A binder for this site on an Actinomycetes MT-A70 family methyltransferase faced a mixed chemical problem: hydrophobic side chains lay among charged and polar loops, and covering such a surface displaces water from both. Nothing was measured in a laboratory; every structure and outcome here was computed.

Target sequence: MREDKTTNETGVGAAGPHPPESKRYKTILADPPWDIQQQGGYGAGRHYPLMSIDEICSLRVDRLADDNAHLWLWTTNAALPAAQDVIQAWGFRYVNLVTWVKPRLGLGVYLRNASEQLLFAVRGRAPILYRSQPTWLFAPVQEHSHKPEEAYAVIERCSPAPRVELFARRTRPGYDVWGNQVSCDVAL

Starting minibinder, 65 residues: SRLSPKEQERARQRAKGRPKLIAFIRKLLAQGDTREQVRIAVILMPSFEGFTDAQLEAIYDEVAQ

In silico complex, binder last:
Amino acid sequence: MREDKTTNETGVGAAGPHPPESKRYKTILADPPWDIQQQGGYGAGRHYPLMSIDEICSLRVDRLADDNAHLWLWTTNAALPAAQDVIQAWGFRYVNLVTWVKPRLGLGVYLRNASEQLLFAVRGRAPILYRSQPTWLFAPVQEHSHKPEEAYAVIERCSPAPRVELFARRTRPGYDVWGNQVSCDVAL
Amino acid sequence: SRLSPKEQERARQRAKGRPKLIAFIRKLLAQGDTREQVRIAVILMPSFEGFTDAQLEAIYDEVAQ
Repeated sequence: MREDKTTNETGVGAAGPHPPESKRYKTILADPPWDIQQQGGYGAGRHYPLMSIDEICSLRVDRLADDNAHLWLWTTNAALPAAQDVIQAWGFRYVNLVTWVKPRLGLGVYLRNASEQLLFAVRGRAPILYRSQPTWLFAPVQEHSHKPEEAYAVIERCSPAPRVELFARRTRPGYDVWGNQVSCDVAL
Repeated sequence: SRLSPKEQERARQRAKGRPKLIAFIRKLLAQGDTREQVRIAVILMPSFEGFTDAQLEAIYDEVAQ
């Protein structure tokens, strides 16, 4: 019988009694700064650094994730097709989404935006904790483009700790965070 | 112990990347990032994937004092 050709990964004998294990997250929340349209000439992107799809895909989110994990990925309607590529690049399988219905009209050439999508994806065997979550939430728009508390309630009801928020704009109890400094200072 | 040629090459590559990692960690610490925030940032960057977790922790400890 032939041994699995995948490399034995961590054949580790270097550390003392036990090598430290990397902390891995069972729940990952991300709100990438999508750069889909190459910016039609507005200066907003200068104060809000955007990332290309390739840059977002290159982030090693797979190394943060537990083998059995949930991903919650915010996307605009325009970025929705590219978001599927990001989910795959990060090592997850898309399952479903929760639509955030906003109580006001946004901008748009053909249709006026009044929703954003919170995509749900899974890695490995990671059952959802609450099986009756509907695929919509209704909440007002927040200052500073913060996501609504109702969305965090969905994530926390459905998905276990430990949790990390990527591209975070503020800290939150129960989440490790990345991105509030990165979106200002770090480019890929 | 005596390193093989391949192990020597891997060690040279890590040595080239080590100054960049030190500079990156220093920048994050200057911004007020916690140890966990620094770890997450380093893990996410493909530039630093050649370092083991133990190596990353050791470099962090060296820099952070």

Each variant was made from the best design so far, the incumbent, and compared with it. All mutations were in the binder.

## Variant 1: Thr52 and Leu56

Thr52 to Ser and Leu56 to Ile changed a loop residue and a helix 3 residue, neither in steady contact with the target. Predicted binding improved, making this variant the incumbent. Neither new residue engaged the target, but binder Phe51 gained a backbone hydrogen bond to target Arg63, and binder Asp53 a salt bridge to target Arg24. Binder Arg39 lost its hydrogen bond to target Tyr25 and neared Arg24. The pair probably acted indirectly.

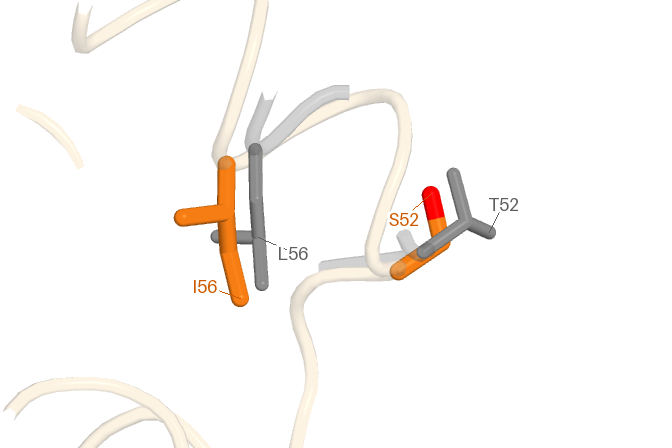
Thr52 to Ser and Leu56 to Ile, with old side chains gray and new ones orange; target residues, elsewhere blue, were too distant to draw. Only one of the repeated predictions is pictured each time, with dashes for its possible hydrogen bonds; the text goes by what most predictions agree on, which may be fewer bonds.

## Variant 2: Glu36 and Leu44

Glu36 to Arg and Leu44 to Tyr altered helix 2. Glu36 had hydrogen-bonded to target Tyr25 beside Asp176, while Leu44 had nestled among target Leu59, Val61, Leu64, Leu166 and Trp178. The variant ranked far worse, with no reliable bound arrangement. Tyrosine may have crowded that hydrophobic pocket, though either mutation could have been responsible.

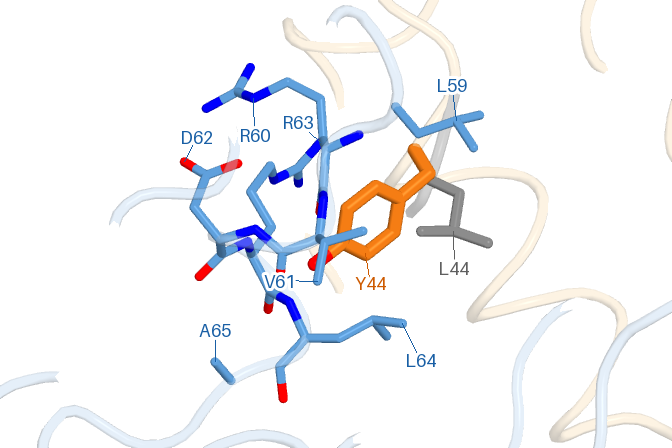
Leu44 to Tyr, overlaid on the earlier pose, near target Leu59, Val61 and Leu64.

## Variant 3: Asp33

Asp33 to Lys reversed the charge of a loop residue that had grazed target Ser183. Binding was expected to improve, and the mutation was kept. Lys33 lay against target Gln181 and hydrogen-bonded to it, suggesting that its longer reach and donor group helped.

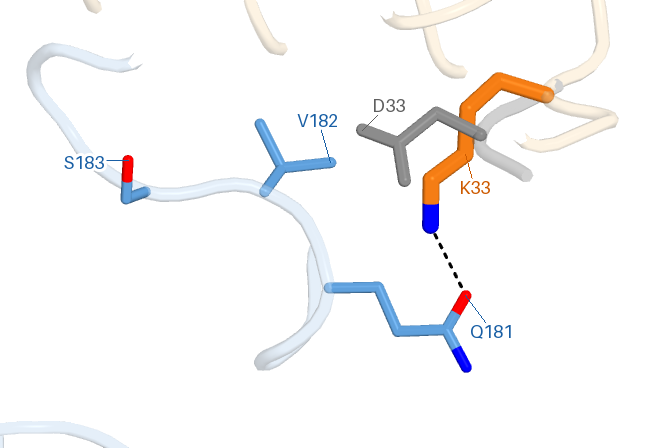
Asp33 to Lys beside target Gln181, Val182 and Ser183.

## Variant 4: Arg39 and Ser47

Arg39 to Tyr, in helix 2, accompanied Ser47 to Lys, in a loop. Arg39 had rested on target Lys23 and hydrogen-bonded to its backbone; Ser47 had no steady partner. Predicted affinity stood far below the incumbent's. Neither replacement held a contact, and the binder shifted, losing interactions with target Ser22, Arg24 and Tyr25. Losing arginine's backbone bond was a plausible cause.

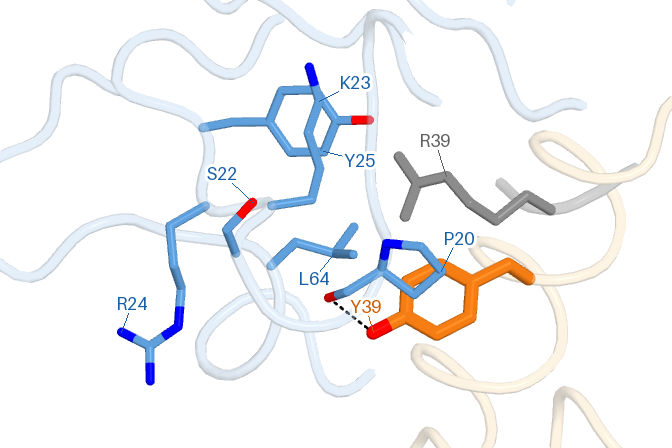
Arg39 to Tyr near target Lys23, Arg24 and Tyr25.

## Variant 5: Arg39

Arg39 to Thr alone shortened the side chain that had reached target Lys23. The modelled association weakened greatly. Thr39 found no lasting partner, the binder moved, and its Glu36 lost the hydrogen bond to target Tyr25. Threonine was probably too short to span the gap.

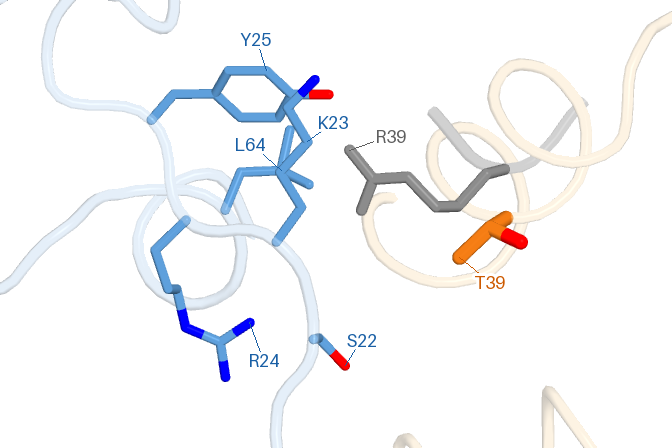
Arg39 to Thr near target Ser22, Lys23 and Tyr25.

## Variant 6: Leu44

Leu44 to Phe enlarged the residue in the target's hydrophobic pocket, where its backbone had also hydrogen-bonded to that of target Arg60. Carrying it, the binder was predicted to bind far worse, and could not be placed with confidence. Since phenylalanine is also hydrophobic, the likely fault was size or shape: a rigid ring cannot pack like branched leucine.

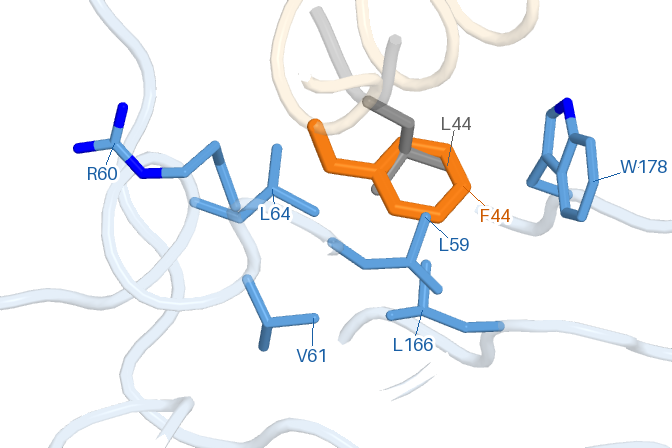
Leu44 to Phe among target Leu59, Val61, Leu64, Leu166 and Trp178.

## Variant 7: Leu44 and Glu49

Leu44 to Phe, in the pocket, was paired with Glu49 to Arg, at a loop position that had formed a salt bridge with target Arg60. Computed binding was far poorer than the incumbent's, and no dependable pose emerged. Facing arginines could repel, but phenylalanine alone had already caused a large loss.

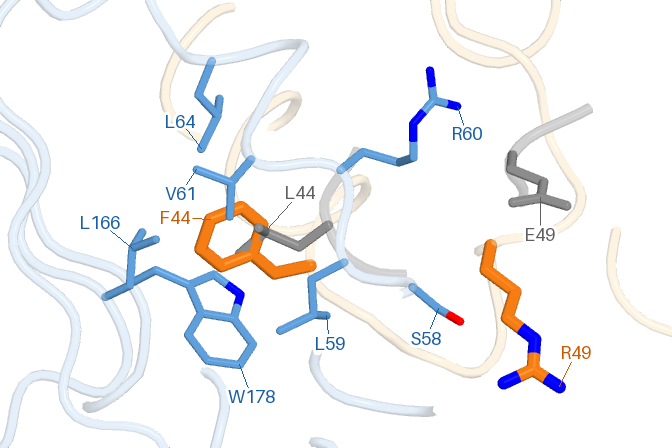
Leu44 to Phe and Glu49 to Arg near target Arg60, Leu64 and Trp178.

## Variant 8: Arg39

Arg39 to Gln put a neutral amide in place of the group bonded to target Lys23. The variant ranked worse than the incumbent. Gln39 only brushed target Ser22, and the binder lost polar links to target Tyr25 and Arg24. Being flexible and polar, glutamine perhaps imitated arginine better than tyrosine or threonine had.

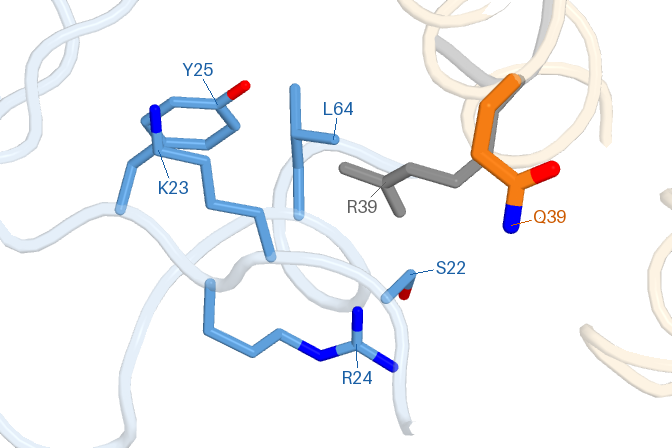
Arg39 to Gln near target Ser22, Lys23 and Arg24.

## Variant 9: Phe24 and Met45

Phe24 to Tyr, in helix 1, came with Met45 to Ile, in a loop. Phe24 had lacked steady contact in the incumbent, and Met45 had skimmed target Leu59 and Trp178. Expected binding was about unaltered, so the incumbent stayed. In a shifted pose, both new residues lay against target Asp185, which gained a hydrogen bond from Tyr24 and a salt bridge with binder Lys27. The cost of stripping water from aspartate may have offset these gains.

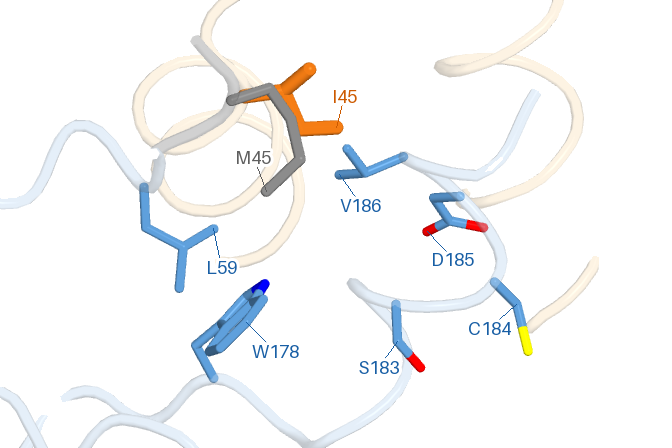
Met45 to Ile near target Leu59, Trp178 and Asp185.

## Variant 10: Met45

Met45 to Tyr placed a ring where methionine had lightly touched target Leu59 and Trp178. Predicted affinity fell far below the incumbent's. Tyr45 packed against both, but binder Asp53 lost its salt bridge to target Arg24. Accommodating the ring may have disturbed the fit elsewhere.

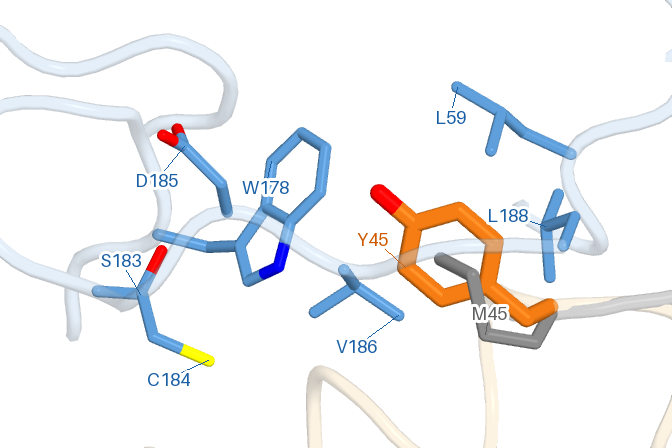
Met45 to Tyr near target Leu59, Trp178 and Val186.

## Variant 11: Phe24 and Gly50

Phe24 to Tyr was combined with the loop mutation Gly50 to Tyr; neither old residue had a steady target partner. The modelled association strengthened, and both were carried forward. Tyr24 just reached target Asp185 and Tyr50 made no lasting contact, so the contacts did not explain the gain.

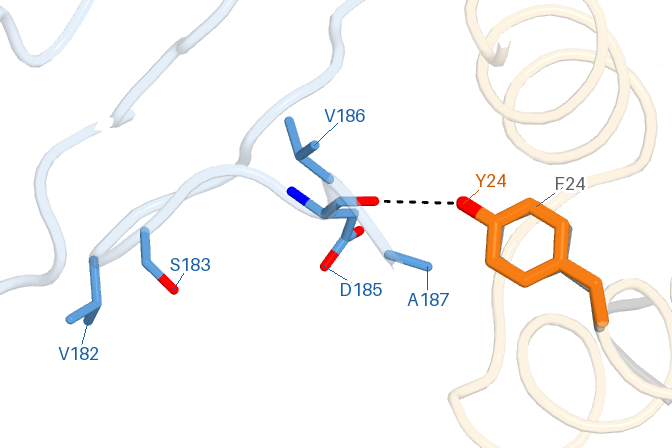
Phe24 to Tyr near target Asp185 and Val186.

## Variant 12: Met45 and Ser52

Met45 to Glu and Ser52 to Thr changed two lightly engaged loop residues. Met45 had grazed target Leu59, Arg60, Trp178 and Val186, and Ser52 target Arg63. The variant was predicted to bind far worse and had no trustworthy pose. A charge at the pocket's hydrophobic rim seemed the likelier cause, though it was not tested alone.

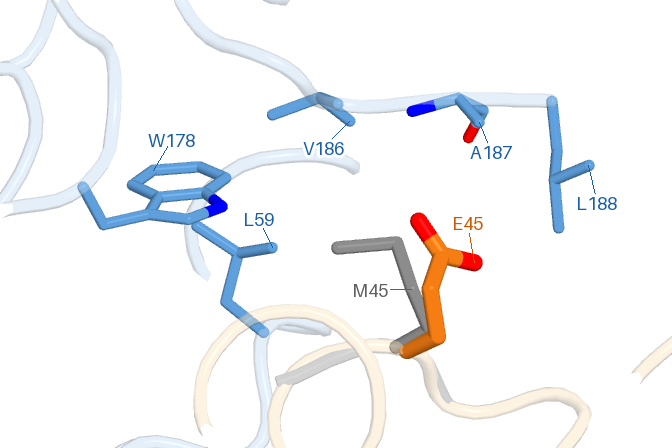
Met45 to Glu, overlaid on the earlier pose, near target Leu59, Trp178 and Val186.

## Variant 13: Arg39 and Leu44

Arg39 to Leu and Leu44 to Phe replaced both the partner of target Lys23 and the pocket residue. Computed binding was much poorer than the incumbent's. The binder's placement became uncertain, consistent with earlier substitutions harming each position separately.

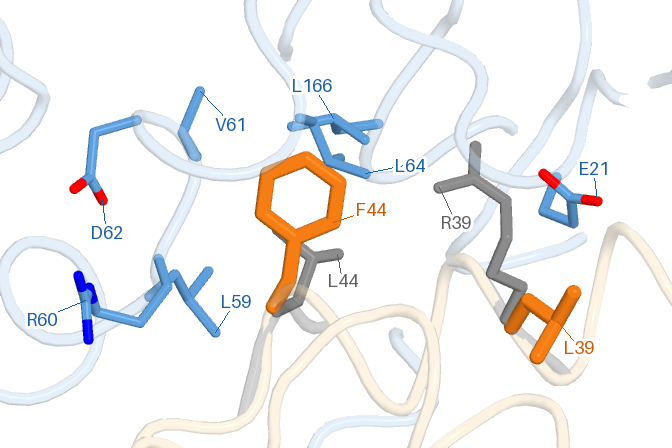
Arg39 to Leu and Leu44 to Phe, overlaid on the earlier pose, near target Glu21, Leu59 and Leu64.

## Variant 14: Arg39

Arg39 to Leu alone changed the residue bonded to the backbone of target Lys23. It ranked far worse, leaving no convincing complex even with Leu44 intact. Leucine's side chain cannot donate a hydrogen bond, which probably mattered against this polar loop.

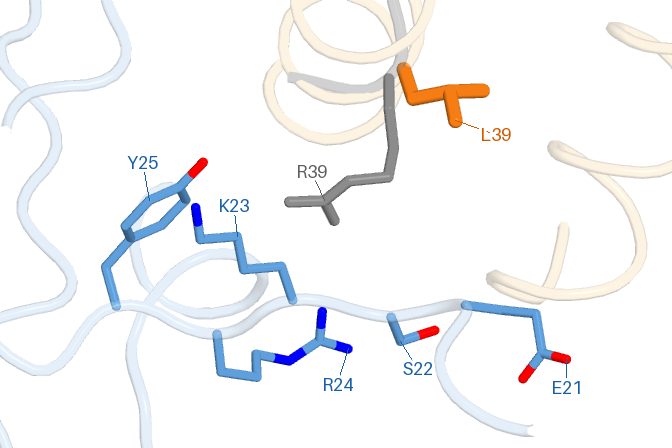
Arg39 to Leu, overlaid on the earlier pose, near target Ser22, Lys23 and Arg24.

## Variant 15: Tyr24 and Glu57

Tyr24 to Asn and, in helix 3, Glu57 to Tyr replaced residues that had brushed target Asp185 and Glu21, respectively. Expected binding was diminished. Asn24 grazed target Val186 and Ala187, and Tyr57 target Ser22. Binder Leu28 and Met45 gained packing, but the hydrogen bond to target Tyr25 and a salt bridge to target Arg63 disappeared, perhaps outweighing it.

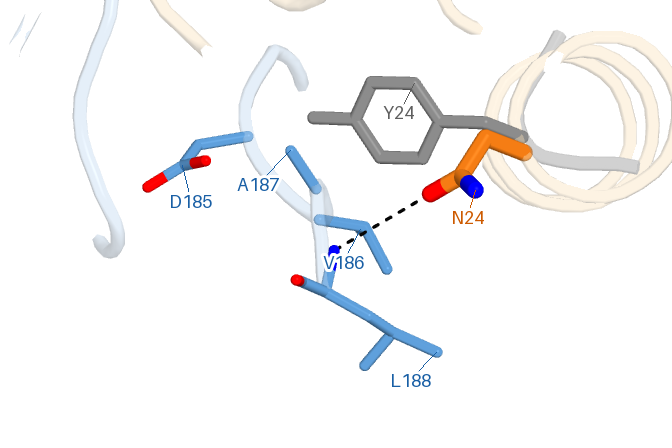
Tyr24 to Asn near target Asp185, Val186 and Ala187.

## Variant 16: Ile40 and Leu44

Ile40 to Leu and Leu44 to Met exchanged hydrophobic residues in helix 2. Ile40 had lain against target Tyr25, Leu64 and Trp178, beside Leu44 in its pocket. Predicted affinity stood far below the incumbent's, with no reliable pose. Side-chain shape apparently mattered at one or both positions.

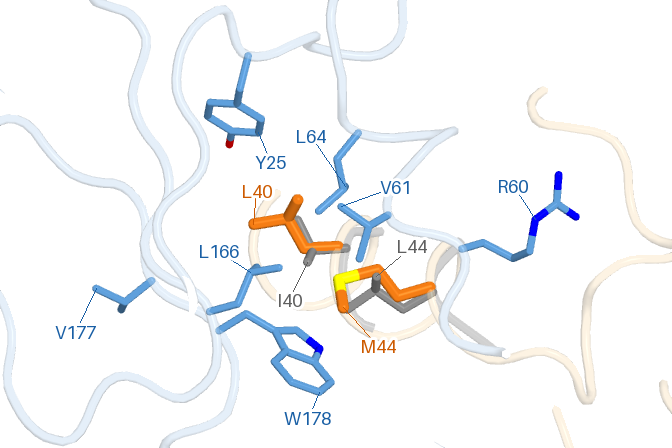
Ile40 to Leu and Leu44 to Met near target Tyr25, Leu64 and Trp178.

## Variant 17: Ile43 and Asp53

Ile43 to Thr, in helix 2, accompanied Asp53 to Ala, in helix 3. Ile43 had covered target Arg63 and Leu64; Asp53 had made a hydrogen bond to target Ser22 and a salt bridge to Arg63. The modelled association weakened sharply. Both replacements kept their packing partners, but alanine made neither polar bond. That loss, threonine's smaller hydrophobic surface, or both could have been responsible.

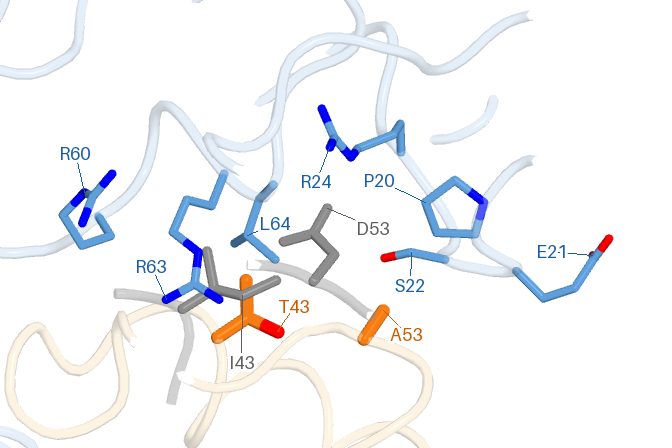
Ile43 to Thr and Asp53 to Ala near target Ser22, Arg63 and Leu64.

## Variant 18: Gln37

Gln37 to Leu removed an amide from a helix 2 residue that had skimmed target Val177. Carrying it, the binder was predicted to bind worse. Leu37 made the same faint contact, leaving the decline unexplained.

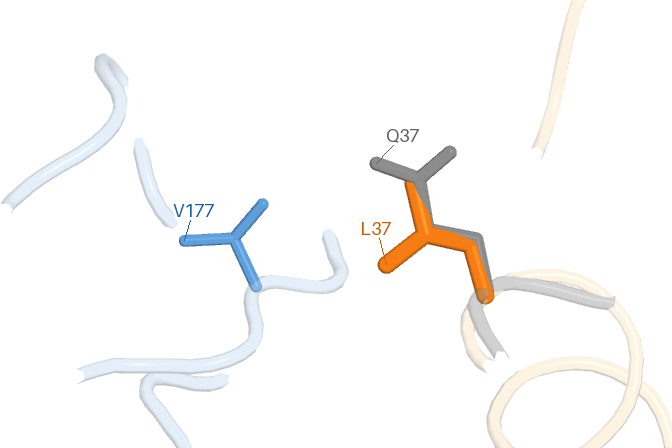
Gln37 to Leu beside target Val177, with the old binder overlaid on the new pose.

## What the predictions favored

Variant 11 was the best overall, ranking far above the start with a confidently predicted interface. It carried Phe24 to Tyr, Asp33 to Lys, Gly50 to Tyr, Thr52 to Ser and Leu56 to Ile.

Final sequence: SRLSPKEQERARQRAKGRPKLIAYIRKLLAQGKTREQVRIAVILMPSFEYFSDAQIEAIYDEVAQ

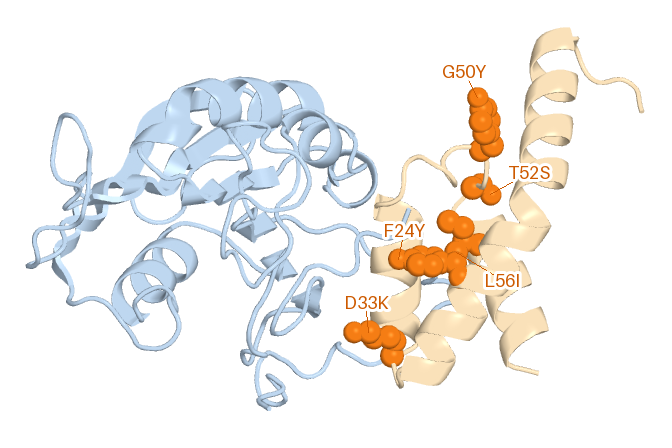
The final complex, with the target pale blue, the binder pale orange and side chains differing from the start as orange spheres.

The predictions favored an interface carried by binder helix 2: leucine at 44 in the hydrophobic pocket, isoleucines at 40 and 43 beside it, and arginine at 39 reaching the backbone of target Lys23. Acidic residues at binder positions 49 and 53 paired with target Arg60 and Arg63, although positions 40, 43, 49 and 53 were never mutated alone. Improvements lay at the periphery, where only Lys33, facing target Gln181, earned individual credit.

The predictions disfavored aromatic rings at binder position 44, every tested replacement of Arg39, leucine at 37, and tyrosine or probably a negative charge at 45. This target appeared to want closely fitted aliphatic side chains at the center, surrounded by polar ones long enough to reach its loops.